# Side-chain changes in a nanobody against Zinc finger BED domain-containing protein 5

Target, Zinc finger BED domain-containing protein 5: MHQDIPENLKTLPLSDSTVKRRIDEMAVNIEKNLISILQNSSFSMQLDESTLADNNALLMACVHYFDENNTLQEEMLFAIKLITDTRGLSIFNIVKSYFTKNNIPLNNIVACLLMKHHQW

Starting nanobody (both chains are numbered sequentially): QVQLQESGGGLVQAGGSLRLSCAASGSTDNTFMSGWYRQAPGKEREFVAAIIDDSDITYADSVKGRFTISRDNAKNTVYLQMNSLKPEDTAVYYCAVSEFGKRFTDYWGQGTQVTVSS

Predicted structure:
């Protein structure tokens, strides 16, 4: 979904760095709220792995859960670029590190799907 | 934003040792993956070593047994201990960090020169 810049932001003298900082602050707040939900409820997870040139890889995690109105929600949890030119690092260990850092119980995961993509 | 400051490069004779440091500052709460790359003149940048936290470690085959990557989480600093250095290890060494986020973002240091003379 695209989102237009609000009218009041168009009238402010904002630099590129100020706009980027504001976007980064909103992303952090959204992630903290989602983490709190995942700490306290069951969810399913989809992992998407893409292989780039030079054997670098991108990993993206999306989660699905039912909110308090029993409505299914789908949200991106994280994205990360893998720093190795090999896939010697376990995707599970990367996900576990994220969950451990954010105190999300692994037992709250009720289903997990891994999808692999190659980008040319 | 994450800023990376590298140190420890220099000139050393073959068989010698150097320890590179990469201090991370700024918004480091989401930085999980750190590593080192190197680039010799006229060559493509190549992977050297990577670490997640202080337990998941990967090395390039050319440096296994000679280089050791480690991390001090309290200082947000990643180290590369380079032993038994060879002339072919001569390169600019770059520290790189990836963070969990909503975008695929990595950060790079400016590089530090390592020169190994025979």
């Amino acid at each position: 979904m695209h989102q237009d810049i609000p009218e009041n932001l168009k009238t402010l003298p904002l630099s590129d760095s100020t706009v980027k900082r504001r976007i980064d602050e909103m992303a952090v707040n959204i992630e903290k709220n989602l983490i709190s939900i995942l700490q306290n409820s069951s969810f399913s997870m989809q992992l998407d792995e893409s292989t780039l040139a030079d054997n670098n890889a991108l990993l993206m995690a999306c989660v699905h859960y039912f909110d308090e109105n029993n409505t299914l929600q789908e949200e991106m949890l994280f994205a990360i670029k893998l720093i190795t030119d090999t896939r010697g690092l376990s995707i599970f260990n990367i996900v576990k590190s994220y969950f451990t850092k954010n105190n999300i119980p692994l037992n709250n995961i009720v289903a997990c799907l891994l999808m692999k993509h190659h980008q040319w | 934003q994450v800023q990376l400051q590298e140190s420890g490069g220099g000139l050393v004779q073959a068989g010698g040792s150097l320890r590179l440091s990469c201090a991370a500052s700024g918004s480091t709460d989401n930085t999980f993956m750190s590593g080192w790359y190197r680039q010799a003149p006229g060559k493509e940048r190549e992977f050297v070593a990577a670490i997640i936290d202080d337990s998941d470690i990967t090395y390039a085959d050319s440096v296994k047994g000679r280089f050791t990557i480690s991390r001090d989480n309290a200082k947000n600093t990643v180290y590369l201990q380079m032993n038994s250095l060879k002339p072919e290890d001569t390169a600019v060494y770059y520290c790189a960090v990836s963070e969990f986020g909503k975008r695929f973002t990595d950060y790079w240091g400016q590089g530090t020169q390592v020169t190994v003379s025979s």

All structures and outcomes described here are predicted by computation rather than measured by experiment.

## F104G

F104G, in the binder's CDR3, leaves predicted binding about the same. The phenylalanine rests against target L58, A79 and I80, which glycine only grazes, so the ring appears dispensable in this setting. The starting design remains the parent sequence.

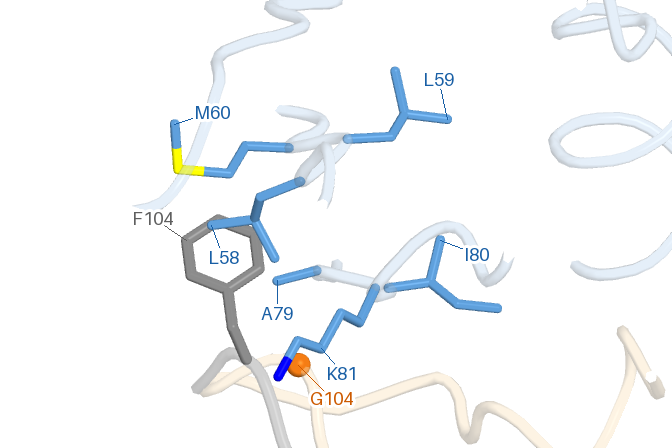
F104G near target L58, A79 and I80, with the old side chain gray, the new one orange and target residues blue. The close-ups each come from a single predicted structure, whose polar contacts are dashed; the discussion ignores those that don't recur across predictions.

## D56K + F104D

With D56K in CDR2 and F104D in CDR3, predicted binding is stronger. Binder 56 gives up a hydrogen bond to target N93, and D104 makes no lasting contact. The pose shifts, bringing binder F32 against target L89 and binder F100 against target K101. The rearrangement may explain the gain, but neither change can be credited alone. This mutant becomes the parent sequence.

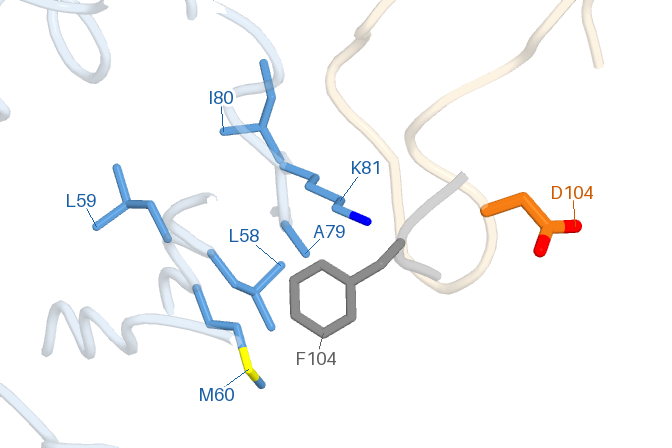
F104D near target L58, A79 and I80.

## I52V + D106E

I52V in CDR2 and D106E in CDR3 are predicted to be tolerated, with no clear gain. Valine settles against target L89, which isoleucine only brushes. Glutamate preserves the salt bridge to target K81 and the packing on I83, as suits a conservative substitution. The parent sequence stays.

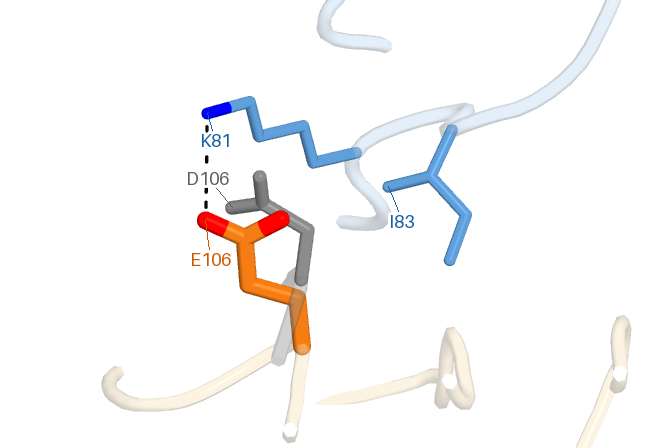
D106E beside target K81 and I83.

## I52K + V97W

Combining I52K in CDR2 with V97W in CDR3 makes little difference to predicted binding. Lysine lies against target L89, while the tryptophan finds no stable partner where valine had skimmed target I83. Binder D53 gains a salt bridge to target K101, perhaps offsetting contacts lost elsewhere. Neither change is kept.

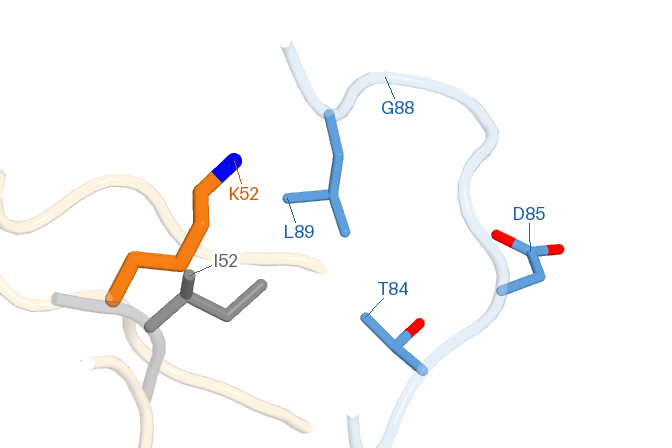
I52K beside target T84 and L89.

## D29A + S98T

The mutant carrying D29A in CDR1 and S98T in CDR3 is level with the parent sequence by the score. Binder 29 hardly reaches target K101 in either form. Threonine still meets target I83 but lacks serine's hydrogen bond to the target K81 backbone, at no evident net cost. Both changes are dropped.

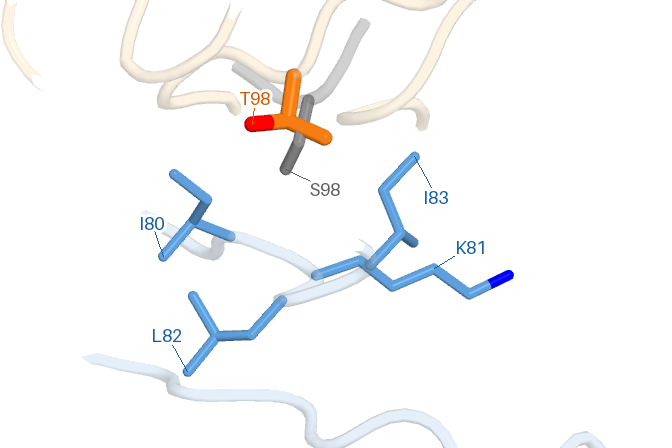
S98T beside target K81 and I83.

## T105R

T105R, in CDR3, is predicted to be severely damaging. Threonine nestles against target A79 and I80 and hydrogen-bonds to the K81 backbone. A long, charged arginine may not fit there, although the mutant yields no reliable pose to check. The parent sequence is retained.

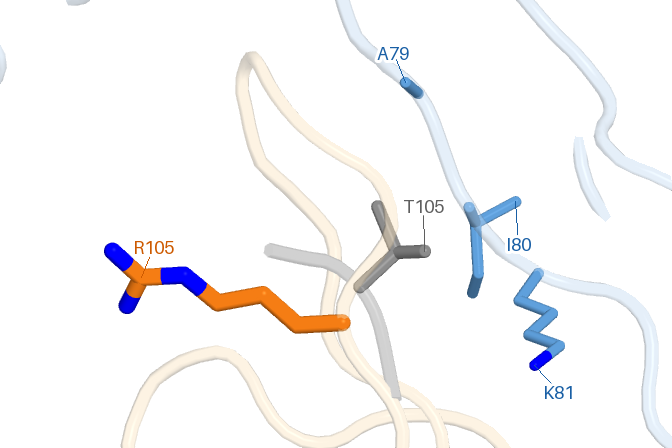
T105R near target A79, I80 and K81.

## M33E + D104F

M33E in CDR1, with D104F in CDR3, is predicted to bind better. Methionine only packs against target L82, I83 and T84, whereas glutamate hydrogen-bonds to the backbone of the last two. A carboxylate is well suited to a loop's exposed amide groups. The restored phenylalanine covers target L58, L59 and A79 to K81, while binder T105 withdraws. Either change could contribute, and both enter the parent sequence.

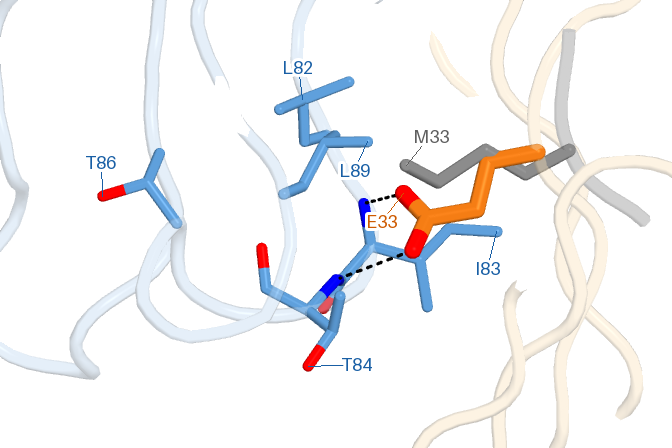
M33E beside target L82, I83 and T84.

## I52T + T105R

I52T in CDR2 plus T105R in CDR3 is expected to give a stronger binder. Threonine loosens the contact with target L89, and neither residue at binder 105 holds the target steadily. The gain may be indirect: binder T31 and D53 now engage target K101, and binder T58 meets target T84. Arginine is perhaps acceptable now because position 105 has left its snug site. The pair is carried forward.

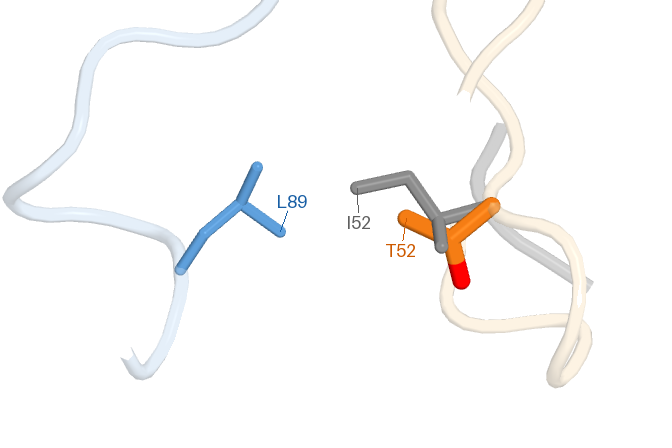
I52T beside target L89.

## E33T + K102I

Predicted binding is much weaker with E33T in CDR1 and K102I in CDR3. Threonine still touches target I83 but loses glutamate's hydrogen bonds to I83 and T84. Binder 102 moves from target M76 to the helix residues I30 and E31. The missing hydrogen bonds are a plausible cause, though the changes are not separated. The parent sequence stands.

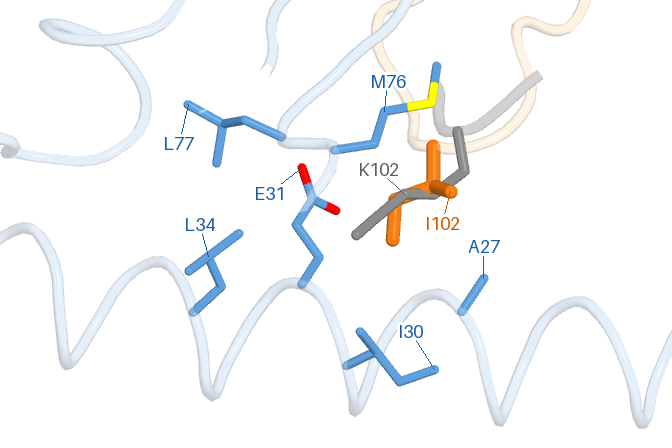
K102I among target I30, E31 and M76.

## F100I

F100I, in CDR3, is predicted to be advantageous. Isoleucine keeps the hydrophobic contacts with target F78, I80 and Y98 but gives up I94, S97 and K101. Meanwhile binder K102 gains packing against target A27 and I30, suggesting that the smaller side chain lets the loop seat better. This mutant is the new parent sequence.

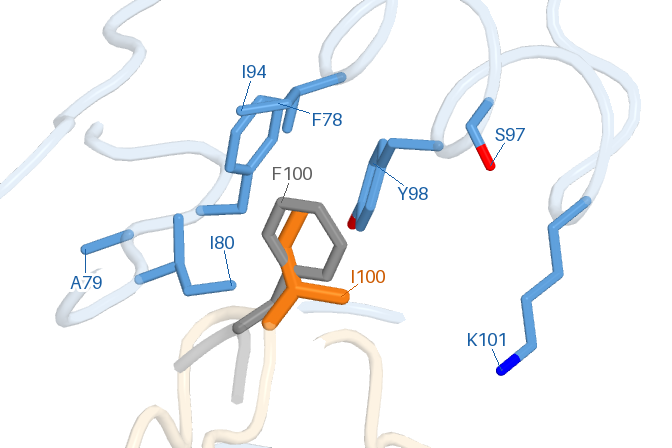
F100I among target F78, I80 and Y98.

## F32V + E33V

The CDR1 mutant F32V + E33V is far inferior by the score. Phenylalanine spans target I80 and I94, whereas valine scarcely reaches I80. The second valine cannot replace glutamate's hydrogen bonds to target I83 and T84. Both losses may matter, and the parent sequence is unchanged.

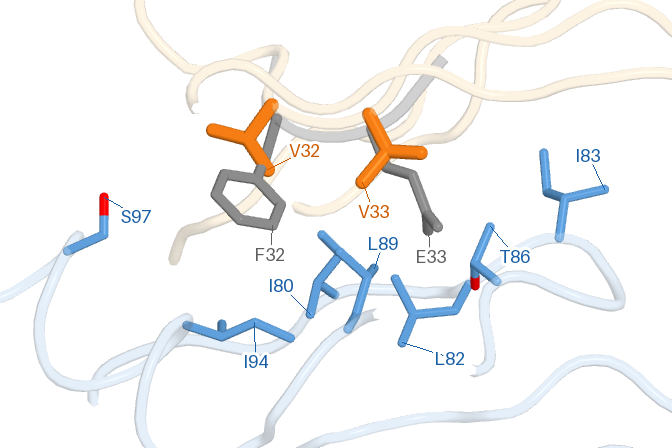
F32V and E33V near target I80, I83 and I94.

## A96I + D106E

A96I + D106E, both in CDR3, is predicted to bind about as well as the parent sequence. Isoleucine meets target I83 just as alanine does. Glutamate this time loses the salt bridge to target K81, which suggests that the bridge is not essential. Neither change is adopted.

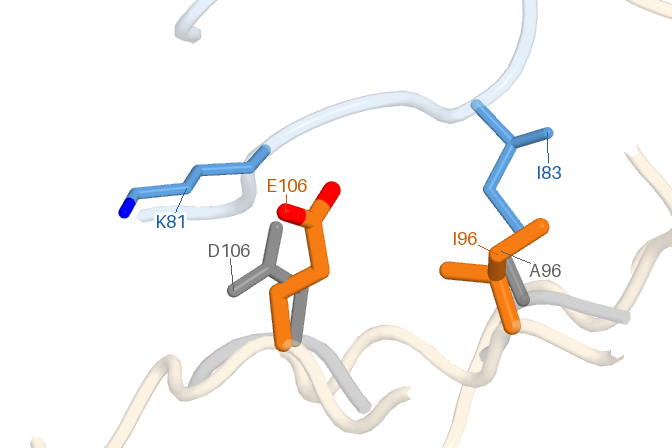
A96I and D106E beside target K81 and I83.

## E33D + K102L

E33D in CDR1 with K102L in CDR3 is expected to be a much weaker binder. Aspartate keeps the charge but loses the hydrogen bonds to target I83 and T84, probably because it is shorter. Leucine retains lysine's packing on target A27, I30, E31 and M76, but not its hydrogen bond to the M76 backbone. Either polar loss could be responsible. The parent sequence stays.

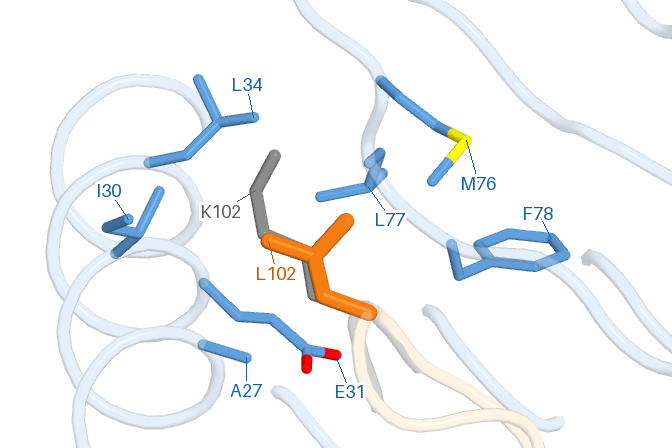
K102L among target A27, I30, E31 and M76.

## A50N + G101Q

A50N in CDR2 and G101Q in CDR3 are together predicted to be highly damaging. Alanine sits against target I83, and glycine forms a backbone hydrogen bond with target A79. Larger side chains might crowd either site, but with no trustworthy pose this remains conjecture. Both are discarded.

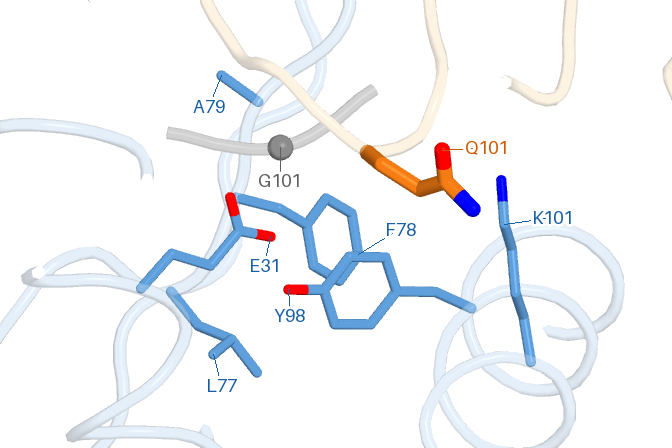
G101Q, overlaid on the parent sequence's pose, near target F78 and A79.

## F104L

With F104L alone, in CDR3, predicted binding is far weaker. Leucine still contacts target L58, A79 and K81 but trades M76 for I80, and binder K102 loses contacts with target A27 and E31. Although dispensable in the starting design, the ring now seems to position the loop. Phenylalanine stays.

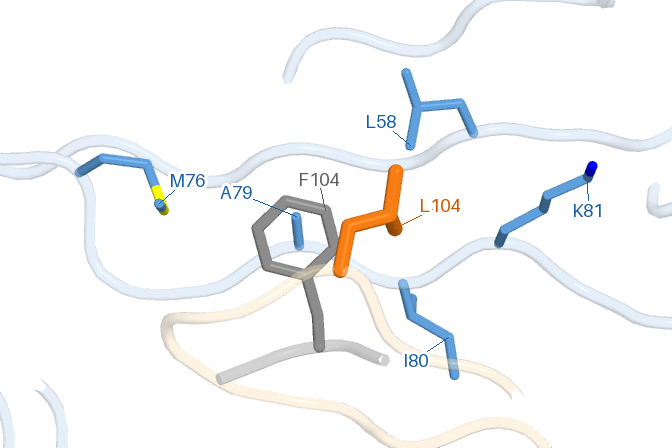
F104L among target L58, M76 and A79.

## D54H + F104V

D54H in CDR2 plus F104V in CDR3 is predicted to bind much worse. Histidine reaches target S97, where aspartate only skims N93. Valine keeps just target L58 from the ring's contacts, and binder K102 loses its packing on target M76. This echoes F104L, although histidine may share the blame. The parent sequence is retained.

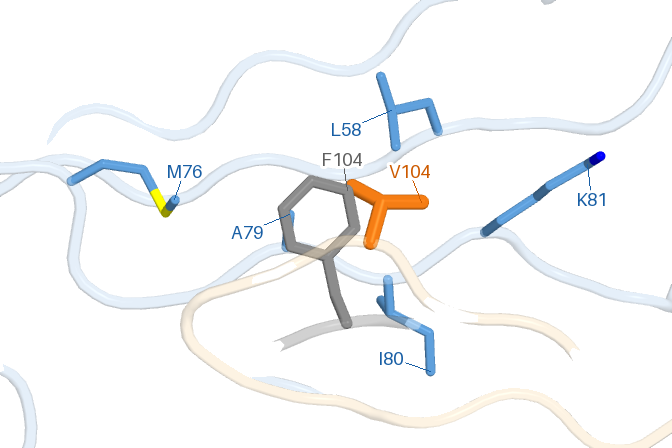
F104V near target L58, M76 and A79.

## What the predictions favor

The best design carries M33E + I52T + D56K + F100I + T105R, with F104 restored. It is expected to be a far stronger binder than the starting nanobody, and its interface is confidently modelled.

Final sequence: QVQLQESGGGLVQAGGSLRLSCAASGSTDNTFESGWYRQAPGKEREFVAAITDDSKITYADSVKGRFTISRDNAKNTVYLQMNSLKPEDTAVYYCAVSEIGKRFRDYWGQGTQVTVSS

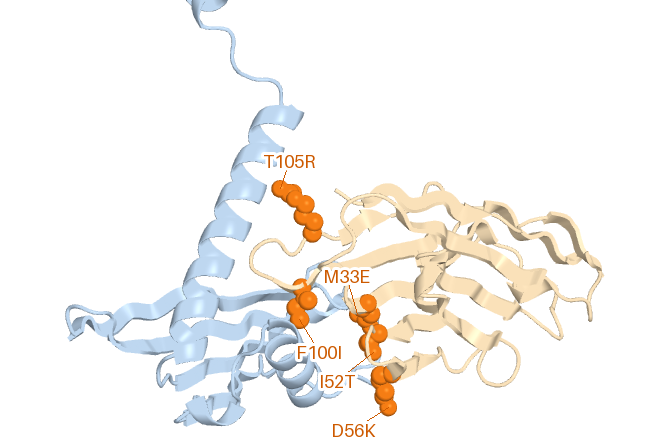
The final complex, with the target pale blue, the binder pale orange and side chains that differ from the start as orange spheres.

Along the target strand from M76 to K81, the predictions favor hydrophobic packing combined with backbone hydrogen bonds. Binder 100 does better with isoleucine than phenylalanine against target F78, I80 and Y98. In the final pose, binder 104 needs its aromatic ring over target L58, M76 and A79. Glycine at binder 101 pairs with the strand, and lysine at 102 links it to the neighboring target helix.

At the target's I83 and T84 loop, the favored partner is glutamate at binder 33, with the reach to hydrogen-bond to the backbone. Beside it, binder F32 covers target I80 and I94. Every mutant replacing that glutamate is predicted to bind much worse, though each carries a second change.

Binder 52 and 106 are more forgiving. Arginine at binder 105 ends in a salt bridge with target D24, but is disfavored when that position packs against the strand. The predictions argue against shortening binder E33 or shrinking F104 in the final pose and, less certainly, against shrinking F32, making 102 purely hydrophobic, or enlarging A50 and G101.